Engineer: This site on a thioesterase domain-containing protein from Actinomycetes mixes small nonpolar side chains with charges, histidines and glycine-containing loops. How does a 90-residue minibinder cover the greasy parts while satisfying the polar ones?

The target is: MSSDVVDDGDLRARADAALLVGLQHALGAELIDTDDPTAGVRFPVRGLAVTPAGTLHAGALNAVIELAGYLAVAPTLGPGEHAVTHAISTQFVRAAPRDVWVLVYGELVKRGRGVAFVTATAVLSDSPSTVIATSQVTKSVIVAPIGNGAG

The starting binder is: SEEEDDEIIDELADEALEIIENALAVDEKLIDEEDMDRKIKSLAKYFKYLYNLNDKQYKKLAKKFFPRAKKAYKKHNKRIKKLEEESEEN

The two are predicted to dock like this:
């Protein structure tokens, strides 16, 4: 597939841009491995991520799951393609207390022509066998309308 | 047309700048110049790929976006430095 010819600079640019999105930035999301954005992201359960009960907000975790899902798909995106989220289905199976770090991995299941299917998993950084959420993410792949060369 | 490209590129530069400004609004750290330059270039390159810009369009985007983004980062760092100075007043 065309993803085998991905320029590493292009993937890193997509990852840096995704991490600059205000929500992900406010949550403190960062790459687990700066040399491989598909390895996933991590973030601390602090600030906006904390509920009044002192645990990780499910909506905040879902935002980072969406980010990890995007990064799993990003290597398959060609020029002018971008991925928008069609669906996220998450089971929140354990609470995470404040001040811990959470790791979120996206794994590409299939990249079709206009759609990509991802599974994502969130775990505690200090105990990676402790799963706090599982998710399926479906991305629609669309072509941007601006800058299209007529050729 | 070139006039339509200019309008579209202006809109893209505004959009890219808004992304930077929204991130800075929630950032509490000084950002060094090398990191700032990398993030600015990465975002412009992302827009090139997202919107399939040719080299001419990309150069126009960079010309409009880079100075405004650098100004936003410098303003942010000035604000953070002032807050650090105030914390040292005791």
């Amino acid at each position: 597939m065309s993803s085998d010819v991905v320029d590493d600079g292009d993937l890193r640019a997509r990852a840096d841009a995704a991490l600059l999105v205000g929500l992900q930035h406010a949550l403190g999301a960062e790459l687990i491995d700066t040399d491989d954005p598909t390895a996933g992201v991590r973030f601390p359960v602090r600030g906006l991520a904390v509920t009044p009960a002192g645990t990780l907000h499910a909506g905040a975790l879902n935002a980072v799951i969406e980010l990890a899902g995007y990064l799993a798909v990003a290597p398959t995106l060609g020029p002018g393609e971008h991925a928008v989220t069609h669906a996220i289905s998450t089971q929140f199976v354990r609470a995470a207390p404040r001040d811990v770090w959470v790791l979120v991995y996206g794994e590409l299941v299939k990249r079709g022509r206009g759609v990509a299917f991802v599974t994502a998993t969130a775990v505690l950084s200090d105990s990676p066998s402790t799963v706090i959420a599982t998710s399926q993410v479906t991305k629609s792949v669309i072509v941007a309308p601006i800058g299209n060369g007529a050729g | 047309s070139e006039e339509e490209d200019d309008e579209i590129i202006d809109e893209l530069a505004d959009e890219a700048l808004e992304i930077i400004e929204n991130a800075l609004a929630v950032d509490e750290k000084l950002i060094d110049e090398e990191d700032m330059d990398r993030k600015i270039k990465s975002l412009a390159k992302y827009f090139k790929y997202l919107y399939n810009l040719n080299d001419k369009q990309y150069k126009k985007l960079a010309k409009k976006f880079f100075p405004r983004a650098k100004k936003a980062y410098k303003k942010h760092n000035k604000r953070i430095k002032k807050l650090e100075e105030e914390s040292e007043e005791n």

Analyst: We can compare each binder mutant with the incumbent, the best design so far. All structures and binding shifts here are computed, and none is confirmed by measurement.

Engineer: Binder Lys45, in helix 2, rests on target Ala13. Will the target be bound less tightly after Lys45Arg?

Analyst: No, about equally tightly, by prediction. Arginine keeps both the charge and the contact, and the starting design stays.

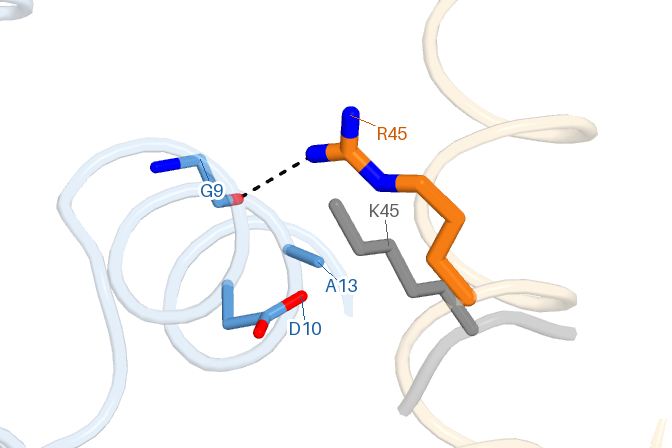
Lys45Arg near target Gly9, Asp10 and Ala13, with the old side chain gray, the new one orange and target residues blue. Dashes in these pictures mark polar contacts in a single prediction; the text follows the consensus of the predictions, so the two can differ.

Engineer: Lys39, on the same helix, lies against target Leu20. Is Lys39Arg a stronger binder than the incumbent?

Analyst: Yes, it is predicted to be stronger, and it becomes the incumbent. Arginine still meets Leu20, perhaps covering it better with its broad guanidinium group. Elsewhere, binder Tyr51 gains target Ala144, while binder Val26 loses target His25.

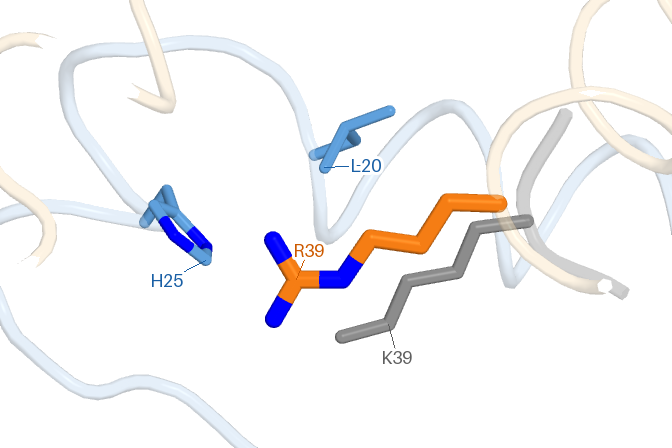
Lys39Arg beside target Leu20 and His25.

Engineer: Leu43, in helix 2, only grazes target Ala17 and Leu20. Which way does binding move with Leu43Ile?

Analyst: Predicted binding stays flat. Isoleucine settles against both, and binder Val26 regains target His25, but the added contact brings no evident benefit. Leucine stays.

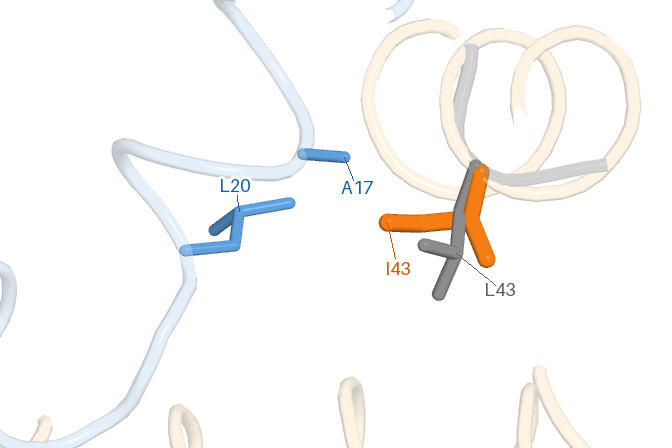
Leu43Ile with target Ala17 and Leu20.

Engineer: Leu50, late in helix 2, leans on target His82. Should Leu50Ala bind worse?

Analyst: No, it is expected to bind better, and it is carried forward. Ala50 makes a backbone hydrogen bond to His82, while binder Tyr46, Tyr51 and Leu53 gain target Ala13, His82 and Ile146, respectively. Removing bulk probably lets the helix sit closer.

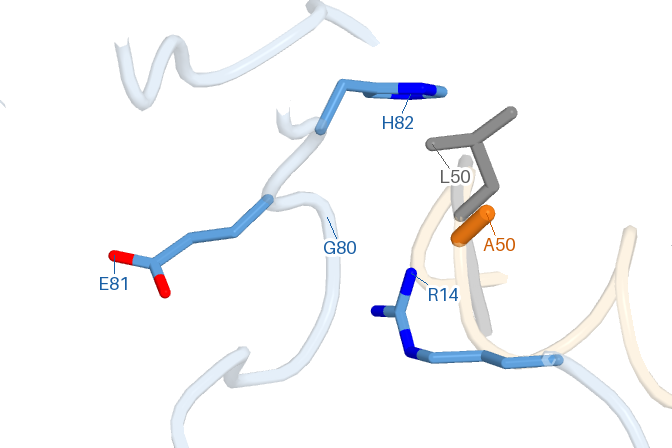
Leu50Ala among target Arg14, Gly80, Glu81 and His82.

Engineer: Arg38, in helix 2, now just brushes target Asp16. Does Arg38Glu make a better or a worse binder?

Analyst: Neither; modelled binding is comparable. Glutamate has no lasting target contact, which may explain why reversing the charge is tolerated.

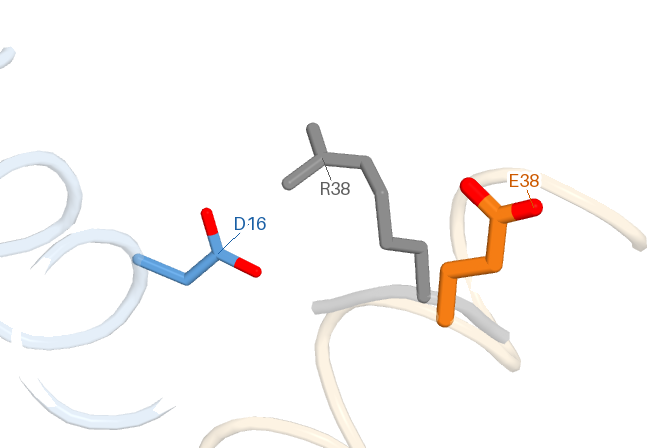
Arg38Glu near target Asp16.

Engineer: Will the hold loosen if Arg38Leu puts a nonpolar group at that same glancing contact?

Analyst: No, it is computed to be about as tight. Leucine also makes no stable contact, suggesting that pairing with target Asp16 matters little at this position. Arg38 remains.

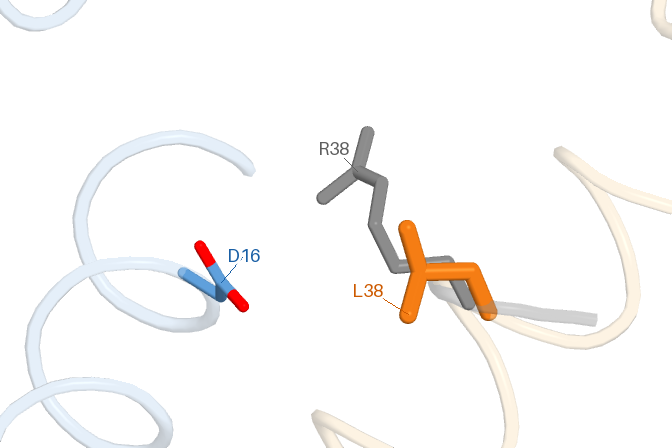
Arg38Leu near target Asp16.

Engineer: Ala23, in helix 1, nestles against target Leu20 and His25. Is Ala23His stronger?

Analyst: No, weaker in the prediction, so alanine stays. Histidine touches the same residues, but binder Ile19 loses target Leu20. The larger ring may wedge the helix away.

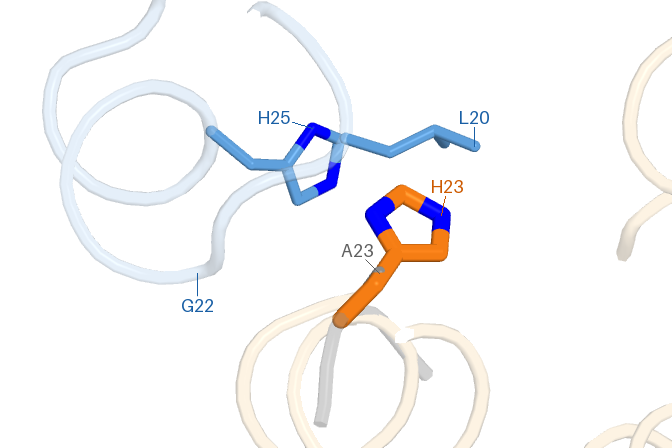
Ala23His with target Leu20, Gly22 and His25.

Engineer: Binder Ile8, in helix 1, touches target Ile146 and Gly147. Binder Asp27, in a loop, lies against target His25 and hydrogen-bonds to it. Where does binding go with Ile8Met/Asp27Tyr?

Analyst: Sharply downward, by prediction, and the pair is dropped. The mutant cannot be placed reliably on the target, so its contacts are unknown. Losing aspartate's hydrogen bond is a plausible cause, but either change could be responsible.

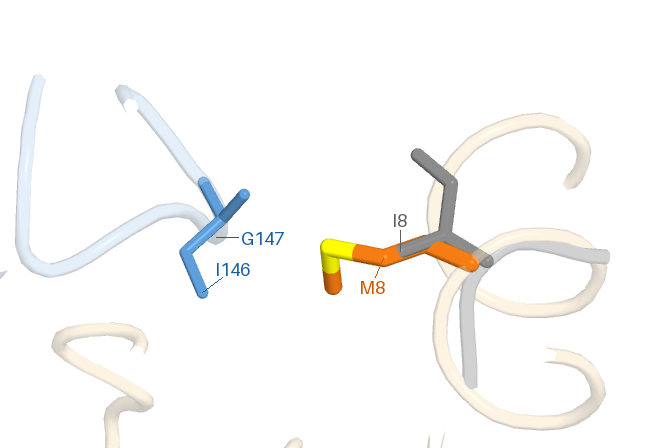
Ile8Met beside target Ile146 and Gly147.

Engineer: Glu15, in helix 1, has no consistent target partner. Should Glu15Met bind worse than the incumbent?

Analyst: No, it is expected to bind about the same, and it is not kept. Methionine finds no partner either, and binder Leu53 loses target Ile146 without apparent cost.

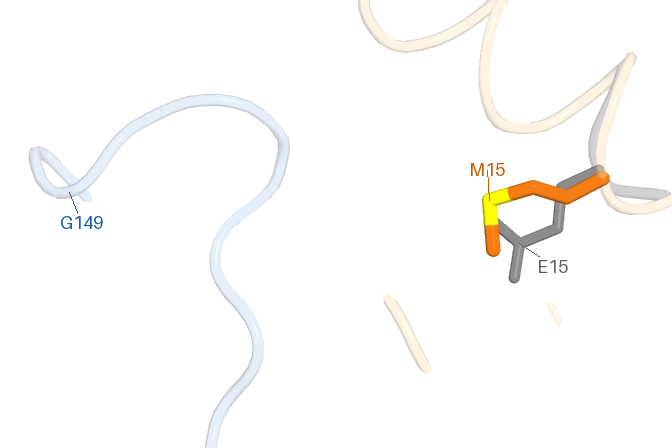
Glu15Met near target Gly149.

Engineer: Gln57, in helix 3, rests against target Ile146. Is the binder better or worse with Gln57Ile?

Analyst: Neither, as modelled, so glutamine stays. Both binder position 57 and Leu53 lose touch with Ile146, which suggests those contacts are dispensable.

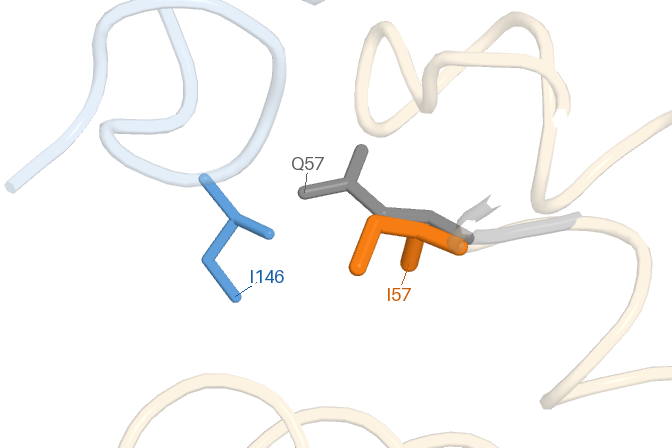
Gln57Ile near target Ile146.

Engineer: Back to binder Ile8, on target Ile146 and Gly147. Will binding be less tight after Ile8Arg?

Analyst: No, about equally tight in the prediction, and isoleucine is retained. Arginine touches target Ile146 and Gly149 and hydrogen-bonds to the Ile146 backbone, perhaps compensating for what isoleucine supplies. That tolerance casts suspicion on Asp27Tyr in the earlier pair, without proving it responsible.

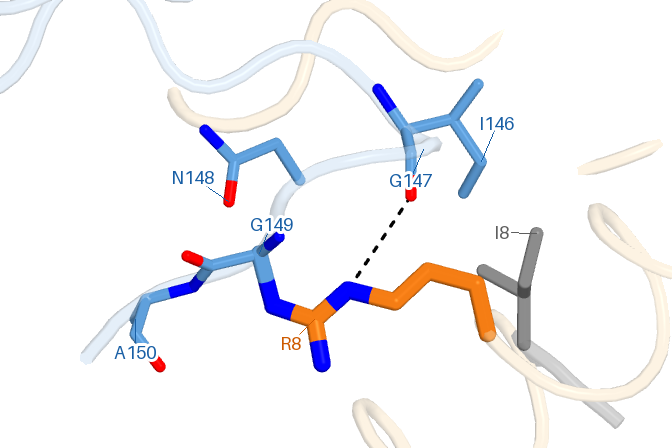
Ile8Arg along target Ile146, Gly147, Asn148, Gly149 and Ala150.

Engineer: Lys75, in helix 3, makes no regular contact with the target. Is Lys75Glu stronger?

Analyst: No, it is predicted to be equivalent, and lysine stays. Glutamate makes no contact either, so the charge is probably too remote to matter.

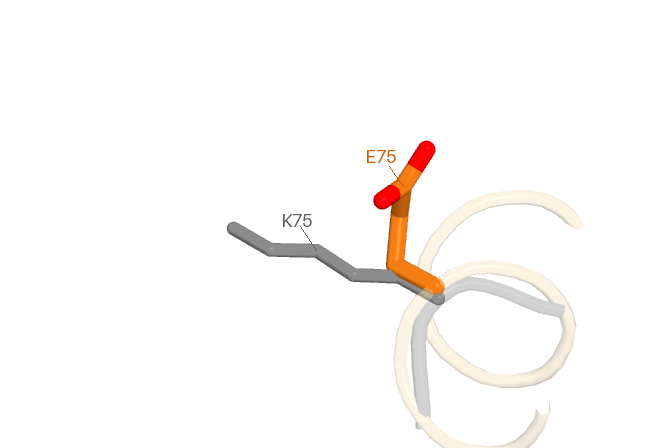
Lys75Glu, with no target residue close enough to draw.

Engineer: Neither Glu11 nor Glu15, in helix 1, holds on to the target. Which way does Glu11Asp/Glu15Leu move binding?

Analyst: Nowhere; computed binding stays level and the incumbent stands. Neither the shorter acid nor the leucine engages the target consistently.

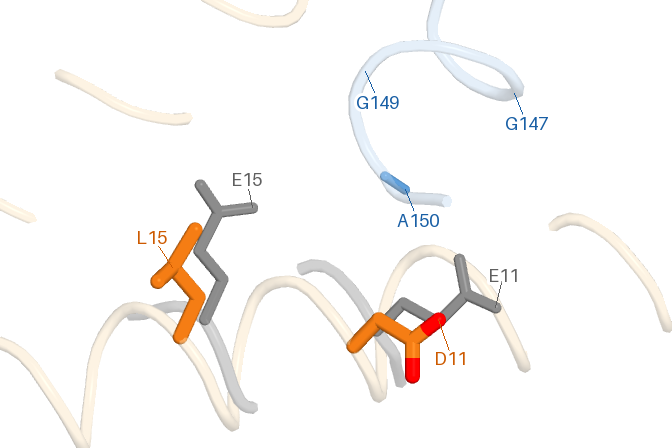
Glu11Asp/Glu15Leu near target Gly147, Gly149 and Ala150.

Engineer: Should Glu15Asn, a neutral amide at that same unpartnered position, bind worse?

Analyst: No, much the same by prediction, so Glu15 stays. Like methionine and leucine, asparagine forms no lasting contact, which likely explains the indifference.

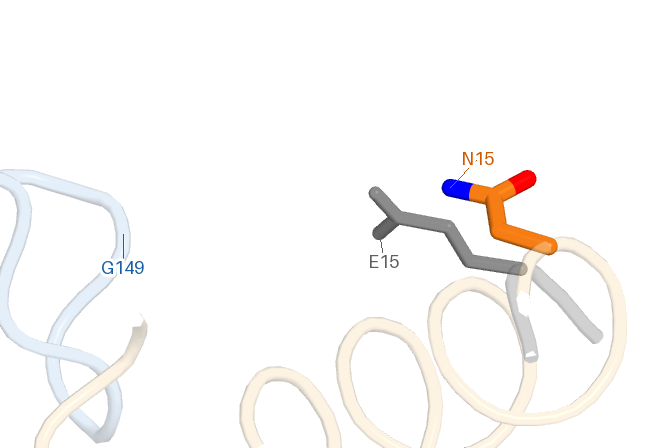
Glu15Asn near target Gly149.

Engineer: Binder Ile19, in helix 1, touches target Leu20. Binder Tyr49, in helix 2, lies on target Asp10 and shares a backbone-to-backbone hydrogen bond with target Gly80. Is Ile19Tyr/Tyr49Val a better or a worse binder?

Analyst: A better one, as modelled, and it becomes the incumbent. Tyr19 meets target Ala17 and Val21, while Val49 preserves the Asp10 contact and the Gly80 bond. The new ring may cover that nonpolar patch more fully, but neither change can be credited alone.

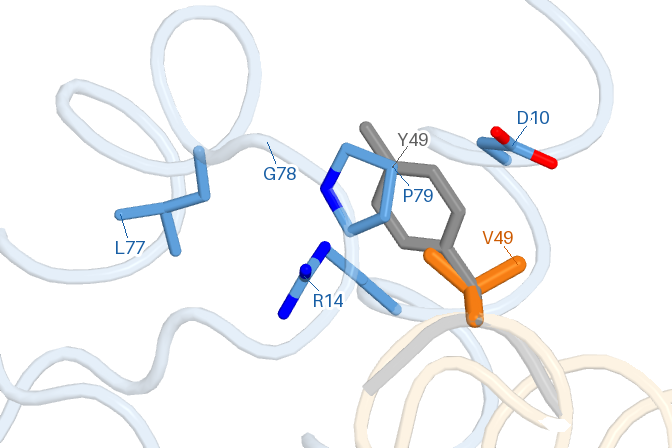
Tyr49Val among target Asp10, Arg14, Leu77, Gly78 and Pro79.

Engineer: Binder Ile8 now touches target Gly147, and binder Asn52, in the loop after helix 2, touches target Pro79. Will the target be bound less tightly after Ile8Ala/Asn52Ala?

Analyst: Yes, far less tightly by prediction, and the pair is rejected. No trustworthy bound arrangement emerges. Trimming both side chains may remove support against the target's loops, though their separate roles are unresolved.

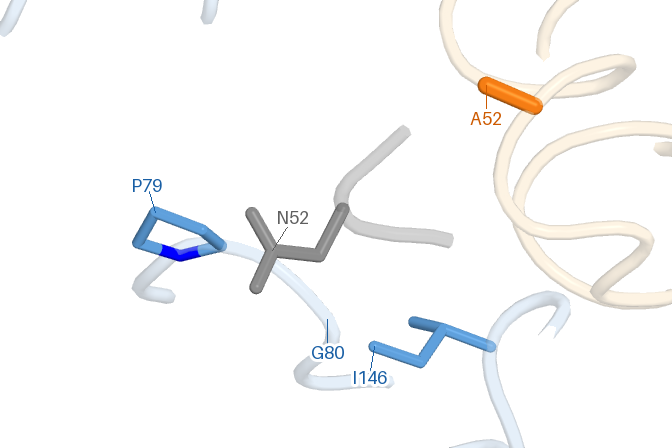
Asn52Ala, laid onto the earlier design's pose, with target Pro79, Gly80 and Ile146.

Engineer: Binder Arg39 rests on target Leu20, and binder Val49 meets target Asp10 and Gly80. Is Arg39Lys/Val49Tyr, which restores both starting residues, stronger than the incumbent?

Analyst: No, it is predicted to be weaker, and it is not adopted. Lys39 has no stable contact, while Tyr49 keeps both interactions and adds target Ala13. Losing the Leu20 contact fits arginine's earlier advantage, but tyrosine may contribute too.

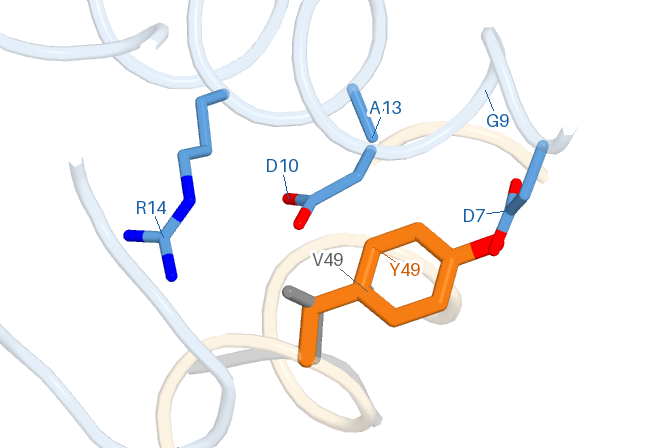
Val49Tyr with target Asp7, Gly9, Asp10, Ala13 and Arg14.

Engineer: Which design is best overall?

Analyst: Ile19Tyr/Lys39Arg/Tyr49Val/Leu50Ala, which has a confidently modelled interface and is predicted to bind far better than the start.

Its sequence is: SEEEDDEIIDELADEALEYIENALAVDEKLIDEEDMDRRIKSLAKYFKVAYNLNDKQYKKLAKKFFPRAKKAYKKHNKRIKKLEEESEEN

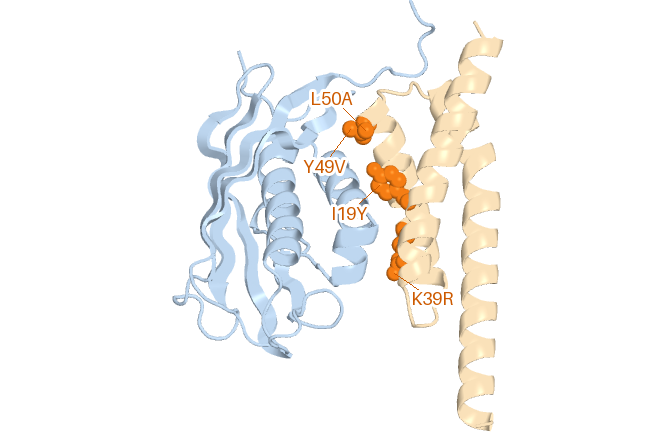
The final complex, with the target pale blue, the binder pale orange and side chains that differ from the start as orange spheres.

Engineer: What does this target want from a binder?

Analyst: The predictions favor a close fit along target Ala13, Ala17, Leu20 and Val21, supplied by binder Tyr19, Ala23, Arg39, Leu43, Lys45 and Tyr46. The clearest preferences in the binder are arginine over lysine at 39, alanine over leucine at 50, and alanine over histidine at 23. Tyr19 and Val49 are favored as a pair. Hydrogen bonds frame that packing: binder Asp27 to target His25, Ser42 to target Asp16, and backbone bonds from binder positions 49 and 50 to target Gly80 and His82.

They argue against bulk at binder positions 23 and 50, and against Ile8Met/Asp27Tyr or Ile8Ala/Asn52Ala, so keeping Asp27, Asn52 and a sizeable side chain at 8 is prudent. The changes tried at binder positions 11, 15, 38, 57 and 75 make no lasting target contact and offer no predicted gain.